Researcher: The target is a DUF4440 domain-containing protein from Actinomycetes: MSDIEVTLVELEQRMLDADAAFDERFFEEYCADDFVAMGHFGIVSRQQVLDMYVKGSGNPDRRNRAHDVVVKPIGDAGAVVAYKLTSTSGDETSSWHASTVYRRTSEGWRVVLLHQTPM

The starting nanobody, numbered sequentially along its chain, is: QVQLVETGGGLVQPGGSLRLSCTASGFTFSDYSMNWVRQAPGKGLEWLSLIFAGPGQASYADSVKGRFTISRDNAKNTLYLQMNSLQPDDTAVYFCARAPRSSGALNLLSLDHWGQGTQVTVSS

In silico complex, binder last:
């Protein structure tokens, strides 16, 4: 894997772990100022996503896994990471197709858009 | 079988109020975060509000913050949306929807069960 691919696969896994733990600090640092999240019911803002992590609580049994990961660089300052996401807690498993758009800044890579579709 | 049934929609004048209810069955309601979503005529879906599992805190879209209040009664397996200061652009079908039990802050992206919706019309 290229250097960009290794970096973004690792960063994606860190995001998935932070989501499971409700670690809002990851999202405060790595979500760009113009970040949005998107699902089949529309677009939610950066602040709405942060509020969810602040107001909710993580589940220590929850485990997020990425499968069949594809990284598509867009020049040297952008990339898309696309994959199948599984989330497991106890006997419950749910699956999505997911994509994350990253932008490189002087301070490193930042998430600009996250899109999930239920399988 | 998971079932969600919305009630309480109807016709209301601008500035008015409505309270929507969503009755849940087929699952342990208190274990799940719950959402309200709407679809205006000719538009896509718009997320409105989330209430976390248990007696949970709530989150709101900017478009409804201060006017709408989500709440739940876990003893009655019922989710509520109190809507105040309604305007014509609040006209939509309103759906309640369940997030997966294991979902994190991305609950808004991964709703696994939906009700059939209830129509709210705000018109003079």
């Amino acid at each position: 894997m290229s250097d960009i691919e290794v970096t973004l696969v690792e960063l994606e896994q860190r995001m998935l772990d932070a989501d499971a733990a409700f670690d809002e600090r990851f999202f405060e640092e790595y979500c760009a100022d113009d970040f949005v999240a998107m699902g089949h019911f529309g677009i939610v803002s950066r602040q709405q996503v942060l509020d969810m992590y602040v107001k909710g609580s993580g589940n220590p049994d929850r485990r997020n896994r990425a499968h069949d990961v594809v990284v598509k660089p867009i020049g040297d300052a952008g990339a898309v990471v696309a994959y199948k996401l599984t989330s497991t807690s106890g006997d419950e498993t749910s699956s999505w197709h997911a994509s994350t758009v990253y932008r490189r800044t002087s301070e490193g890579w930042r998430v600009v858009l996250l899109h999930q579709t239920p399988m | 079988q998971v079932q969600l049934v919305e009630t309480g929609g109807g016709l209301v004048q601008p500035g008015g109020s409505l309270r929507l209810s969503c009755t849940a069955s087929g699952f342990t309601f208190s274990d799940y975060s719950m959402n309200w979503v709407r679809q205006a005529p000719g538009k896509g879906l718009e997320w409105l509000s989330l209430i976390f599992a248990g007696p949970g805190q709530a989150s709101y879209a900017d478009s409804v913050k201060g006017r709408f209040t989500i709440s739940r009664d876990n003893a009655k397996n019922t989710l509520y949306l109190q809507m105040n200061s309604l305007q014509p652009d609040d006209t939509a079908v309103y759906f309640c929807a369940r997030a997966p039990r294991s979902s994190g802050a991305l609950n808004l992206l991964s709703l696994d069960h939906w009700g059939q919706g209830t129509q709210v019309t705000v018109s003079s």

Modeller: The structures and binding effects here, however plausible, are computed rather than measured.

Researcher: Which is predicted to bind more tightly, the starting template or its S59G variant?

Modeller: The template, by far. Binder S59 in CDR2 only grazes target D51, M52 and K55, yet the variant has no reliable pose. Such light contacts don't explain the loss; glycine may make the backbone too flexible.

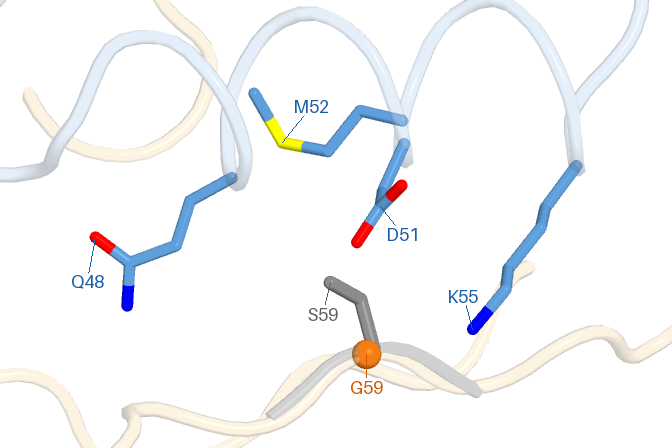
S59G laid onto the template's pose, with the old side chain gray, the new orange, and target Q48, D51, M52 and K55 blue. In every panel, a dashed line is a polar contact in that particular model; the description keeps to bonds found in a majority of the models.

Researcher: Would you expect better or worse binding after A58Q?

Modeller: Neither, it should be similar. Both residues merely brush target K55 from CDR2. Binder S103 loses its backbone hydrogen bond to target R62, at no evident cost.

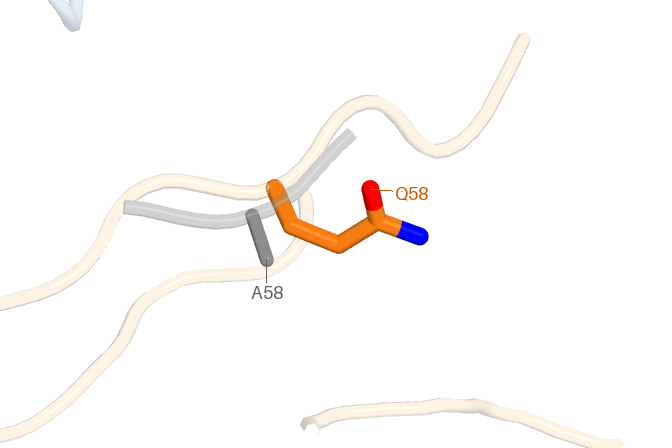
A58Q, with no target residue close enough to draw.

Researcher: Are L106E and L109V together predicted to strengthen or weaken binding?

Modeller: To weaken it. In CDR3, L106 rests against target D19 and L114, and L109 against target A37 and M38. The variant cannot be placed confidently. Glutamate may repel that aspartate, but this step doesn't separate the changes.

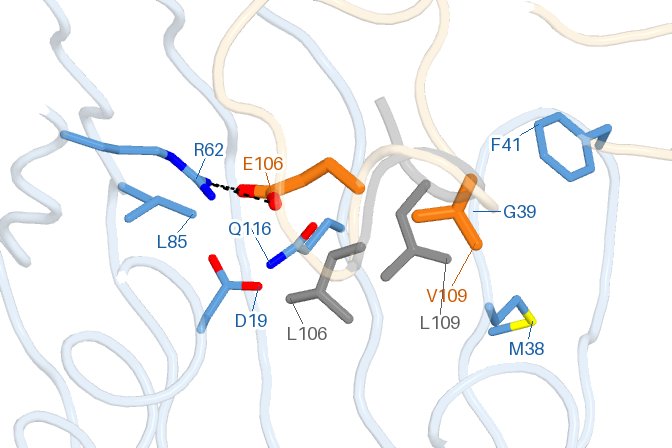
L106E and L109V with target D19, M38, G39 and F41.

Researcher: Compare A58E with the template: which is modelled as binding more tightly?

Modeller: The template. Alanine's faint contact with target K55 gives way to an uncertain pose. Since glutamine is tolerated here, charge seems a likelier cause than size.

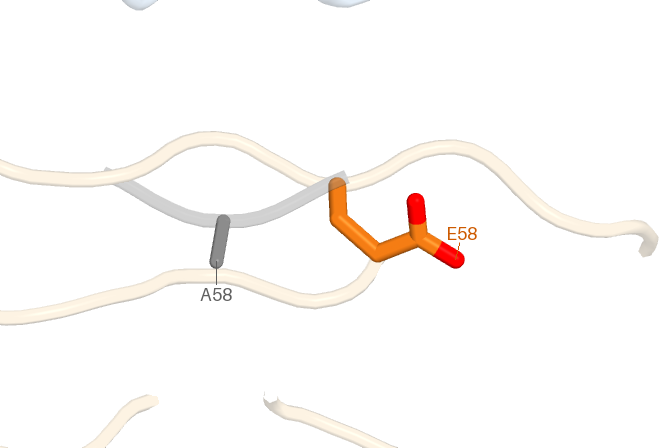
A58E, with no target residue near enough to show.

Researcher: Would predicted binding be better or worse after S103H?

Modeller: Neither. This CDR3 position hydrogen-bonds to target R62 through the backbone, and histidine preserves that bond.

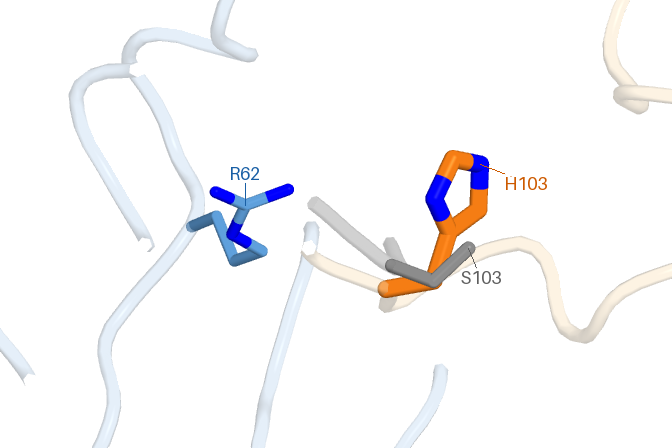
S103H beside target R62.

Researcher: Is R101K with N107Q predicted to strengthen or weaken binding?

Modeller: To strengthen it, and both CDR3 changes enter the template. Lysine lies against target E92 as arginine does. Binder N107 has no steady contact, whereas the longer glutamine reaches target W96 and hydrogen-bonds to target Q116. Binder S59 also gains a hydrogen bond to target D51. The glutamine's reach may help, though neither change is tested alone.

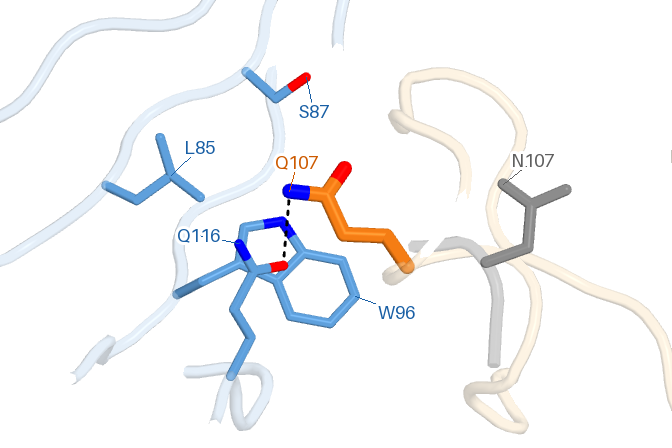
N107Q among target L85, S87, W96 and Q116.

Researcher: Which has the tighter predicted binding, L111G or the template?

Modeller: L111G, by a wide margin, so it becomes the template. This CDR3 position gives up a backbone hydrogen bond to target H40 and most of its contact with target F41. However, binder N35 and A97 now meet F41, and binder L50 meets target M52. Removing bulk probably lets the phenylalanine ring settle against the nanobody's body.

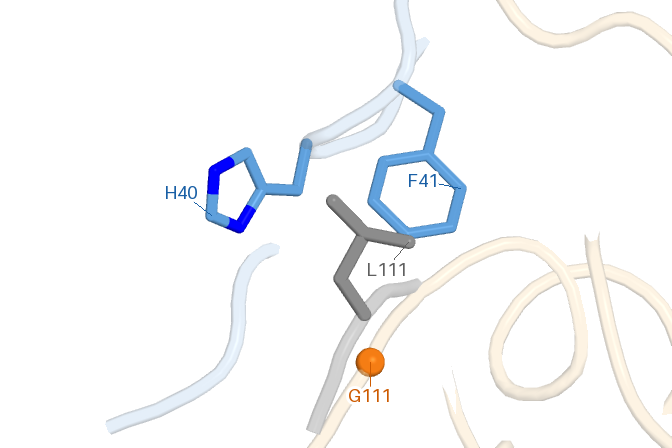
L111G beside target H40 and F41.

Researcher: Would you expect better or worse binding after S59D?

Modeller: Much the same, so serine stays. Its hydrogen bond to target D51 is replaced by a salt bridge with target K55, but the new carboxylate sits near D51's negative charge. Attraction and repulsion may cancel.

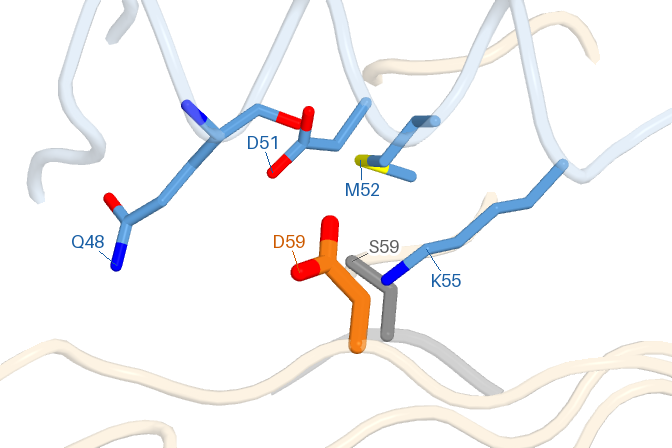
S59D with target Q48, D51, M52 and K55.

Researcher: Is L109V alone predicted to strengthen or weaken binding?

Modeller: Neither. Leucine now lies against target V44 and M52, and the smaller valine keeps both hydrophobic contacts. That casts suspicion on L106E in the earlier pair, although the template has since changed.

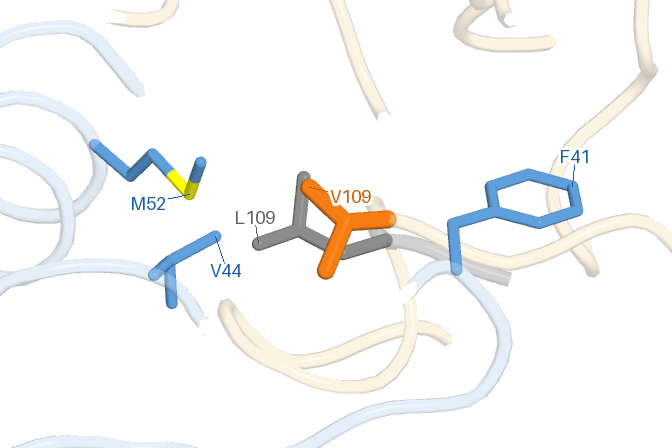
L109V near target F41, V44 and M52.

Researcher: Compare Q107W plus G111F with the template: which is predicted to hold more tightly?

Modeller: The template. Tryptophan spreads over target L85, W96, L114 and Q116 but lacks glutamine's current hydrogen bond to target S87. Phenylalanine contacts target H40 and F41, while binder N35, V37 and W47 all lose F41. Bulk at 111 may again obstruct that ring, though either change could contribute.

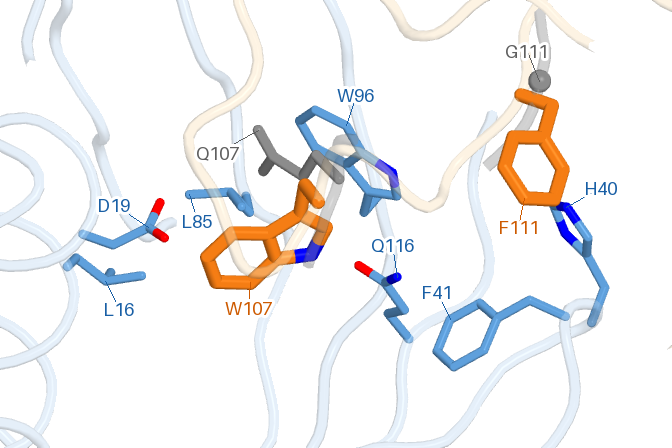
Q107W and G111F with target H40, F41, L85, W96 and Q116.

Researcher: Would modelled binding be better or worse after L108I?

Modeller: Neither, it should be similar. This CDR3 leucine touches target F22 and M52, while isoleucine only skims M52. Binder W47 picks up contact with that methionine as binder L50 loses it, so the packing appears to redistribute.

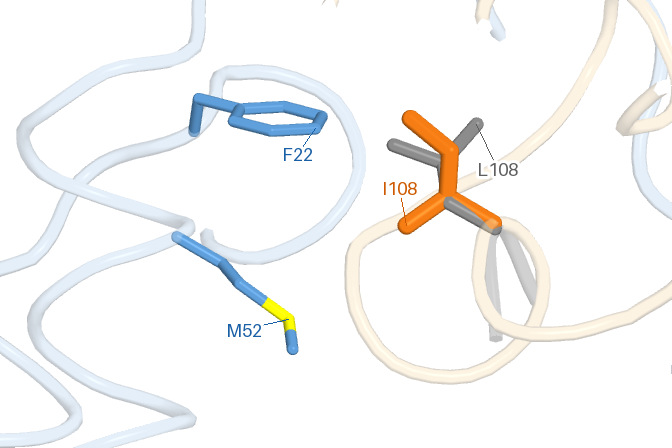
L108I beside target F22 and M52.

Researcher: Is A105K with Q107W predicted to strengthen or weaken binding?

Modeller: To weaken it. In CDR3, A105 has a backbone hydrogen bond to target D19 and nestles against target M52 and Y53. Lysine instead forms a salt bridge with target E12 and hydrogen bonds that include target Y83 and T100. Binder position 107 leaves target S87 and W96 for F22 and R62. The loop seems to be repositioned, with new bonds that may not repay those lost.

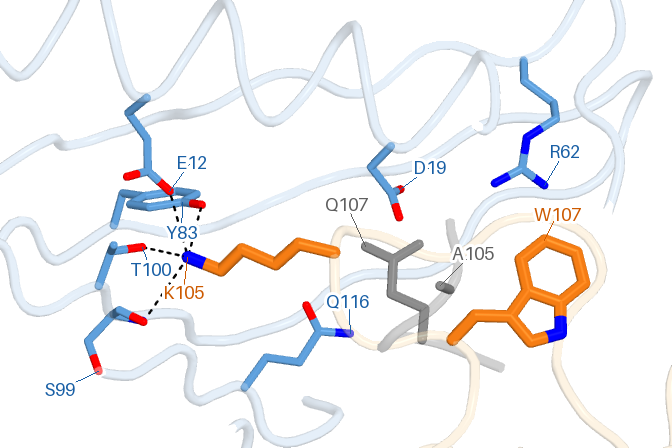
A105K and Q107W, with the old binder laid onto the new pose, near target E12, D19, R62, Y83 and T100.

Researcher: Which is computed to bind more tightly, K101W with Q107S or the template?

Modeller: The template. Tryptophan keeps lysine's contact with target E92, but serine loses glutamine's hold on target S87 and W96, only grazing target F41 and M52. Serine may be too short, although its effect isn't isolated.

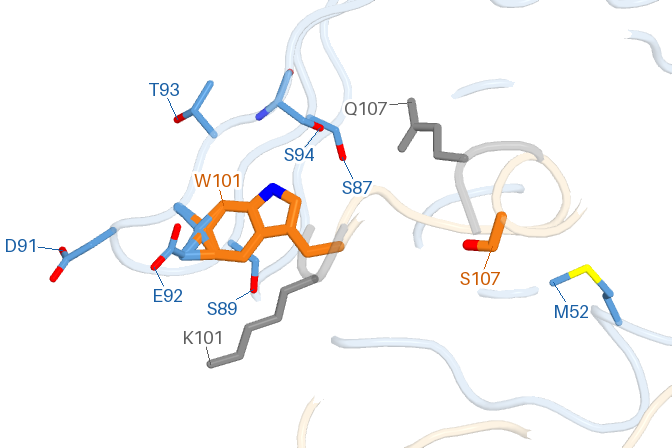
K101W and Q107S with target M52, S87 and E92.

Researcher: Would you expect better or worse binding after A97V and L108F?

Modeller: Neither. At the base of CDR3, valine retains alanine's contact with target F41. Phenylalanine keeps target M52 and trades target F22 for V44, apparently an even exchange of hydrophobic partners.

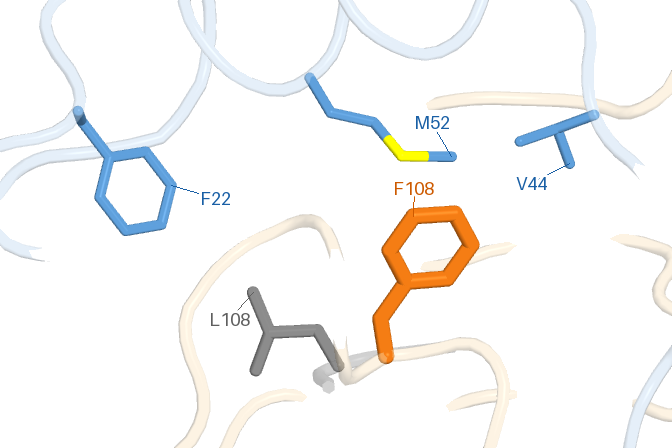
L108F among target F22, V44 and M52.

Researcher: Is A105I predicted to strengthen or weaken binding?

Modeller: To strengthen it, and it joins the template. Isoleucine keeps the backbone bond to target D19 and the contacts with target M52 and Y53, then adds target F22. A larger nonpolar side chain plausibly fills this patch better, without the charge lysine brings. Binder Y60 also gains a backbone hydrogen bond to target Q48, while binder L50 and L108 release M52.

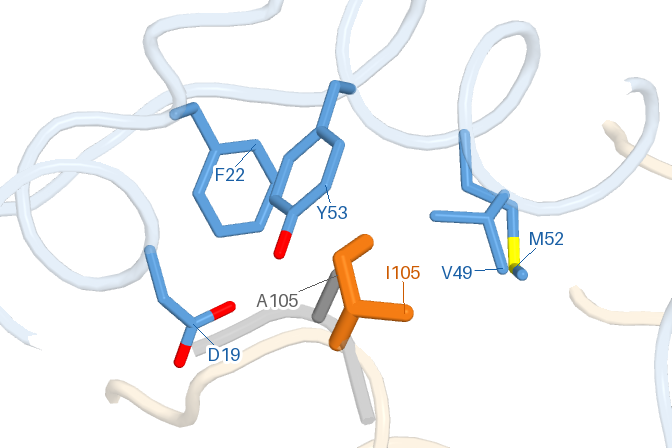
A105I among target D19, F22, V49, M52 and Y53.

Researcher: Compare G104Q with the template: which has the tighter predicted binding?

Modeller: The template. This CDR3 glycine lightly touches target D19, F22 and R62. Glutamine presses against target D19, L85 and Q116, with hydrogen bonds to D19 and Q116. Added contacts don't account for the decline; perhaps the loop needs glycine's backbone freedom.

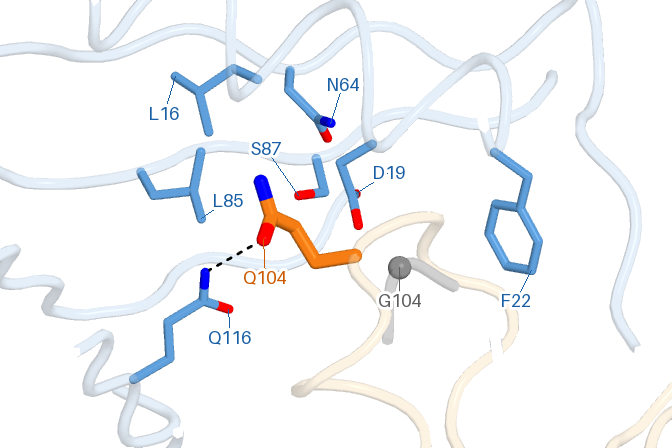
G104Q with target D19, F22, L85 and Q116.

Researcher: Would predicted binding be better or worse after S103R and L109I?

Modeller: Worse, apparently. Serine now just brushes target F22 and R62, and arginine finds only glancing contacts, including target D19 and R62. Isoleucine keeps target V44 and M52 and touches target F41, but lacks leucine's backbone-to-backbone hydrogen bond with it. That loss, or positive charge near R62, could be responsible.

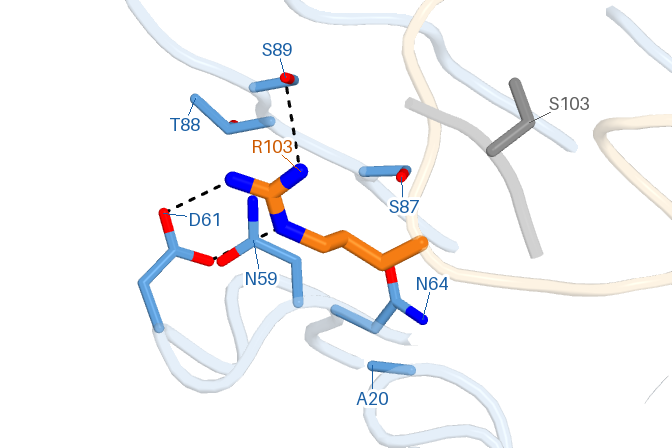
S103R near target A20, N59, N64 and S89.

Researcher: Which design comes out best overall?

Modeller: The one carrying R101K, A105I, N107Q and L111G, with a confidently modelled interface and far better predicted binding than the start: QVQLVETGGGLVQPGGSLRLSCTASGFTFSDYSMNWVRQAPGKGLEWLSLIFAGPGQASYADSVKGRFTISRDNAKNTLYLQMNSLQPDDTAVYFCARAPKSSGILQLLSGDHWGQGTQVTVSS

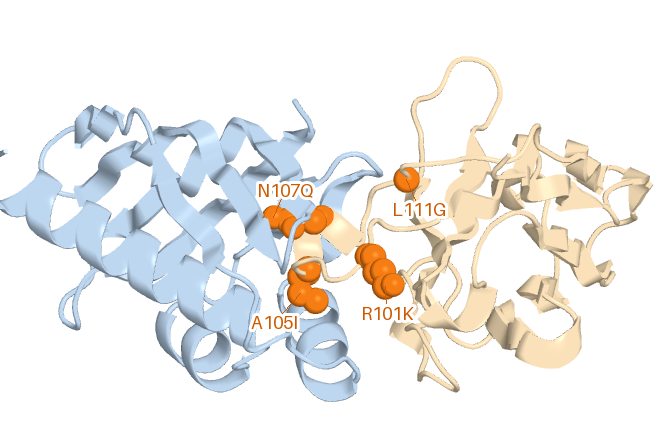
The final complex, with the target pale blue, the binder pale orange and side chains that differ from the start as orange spheres.

Researcher: What does this target want from a binder?

Modeller: The predictions favor room for target F41 against binder N35, V37, L45, W47, A97 and W114, with glycine at 111. In CDR3, they favor hydrophobic I105 against target F22, M52 and Y53, and retain L106 against target A37, M38 and L114. Binder 107 appears to suit glutamine, which both hydrogen-bonds and reaches target W96. Leucine or valine at binder 109 covers target V44 and M52, while binder 108 accepts several hydrophobic shapes. In CDR2, F52 lies against target M52 and K55, and polar S59 bonds to target D51.

On the binder, the predictions disfavor glycine at 59, glutamate at 58, glutamine at 104 and bulk at 111. Paired changes also caution, less firmly, against charge at 103, 105 or 106, isoleucine at 109, and tryptophan or serine at 107. Extra contacts alone don't ensure better predicted binding.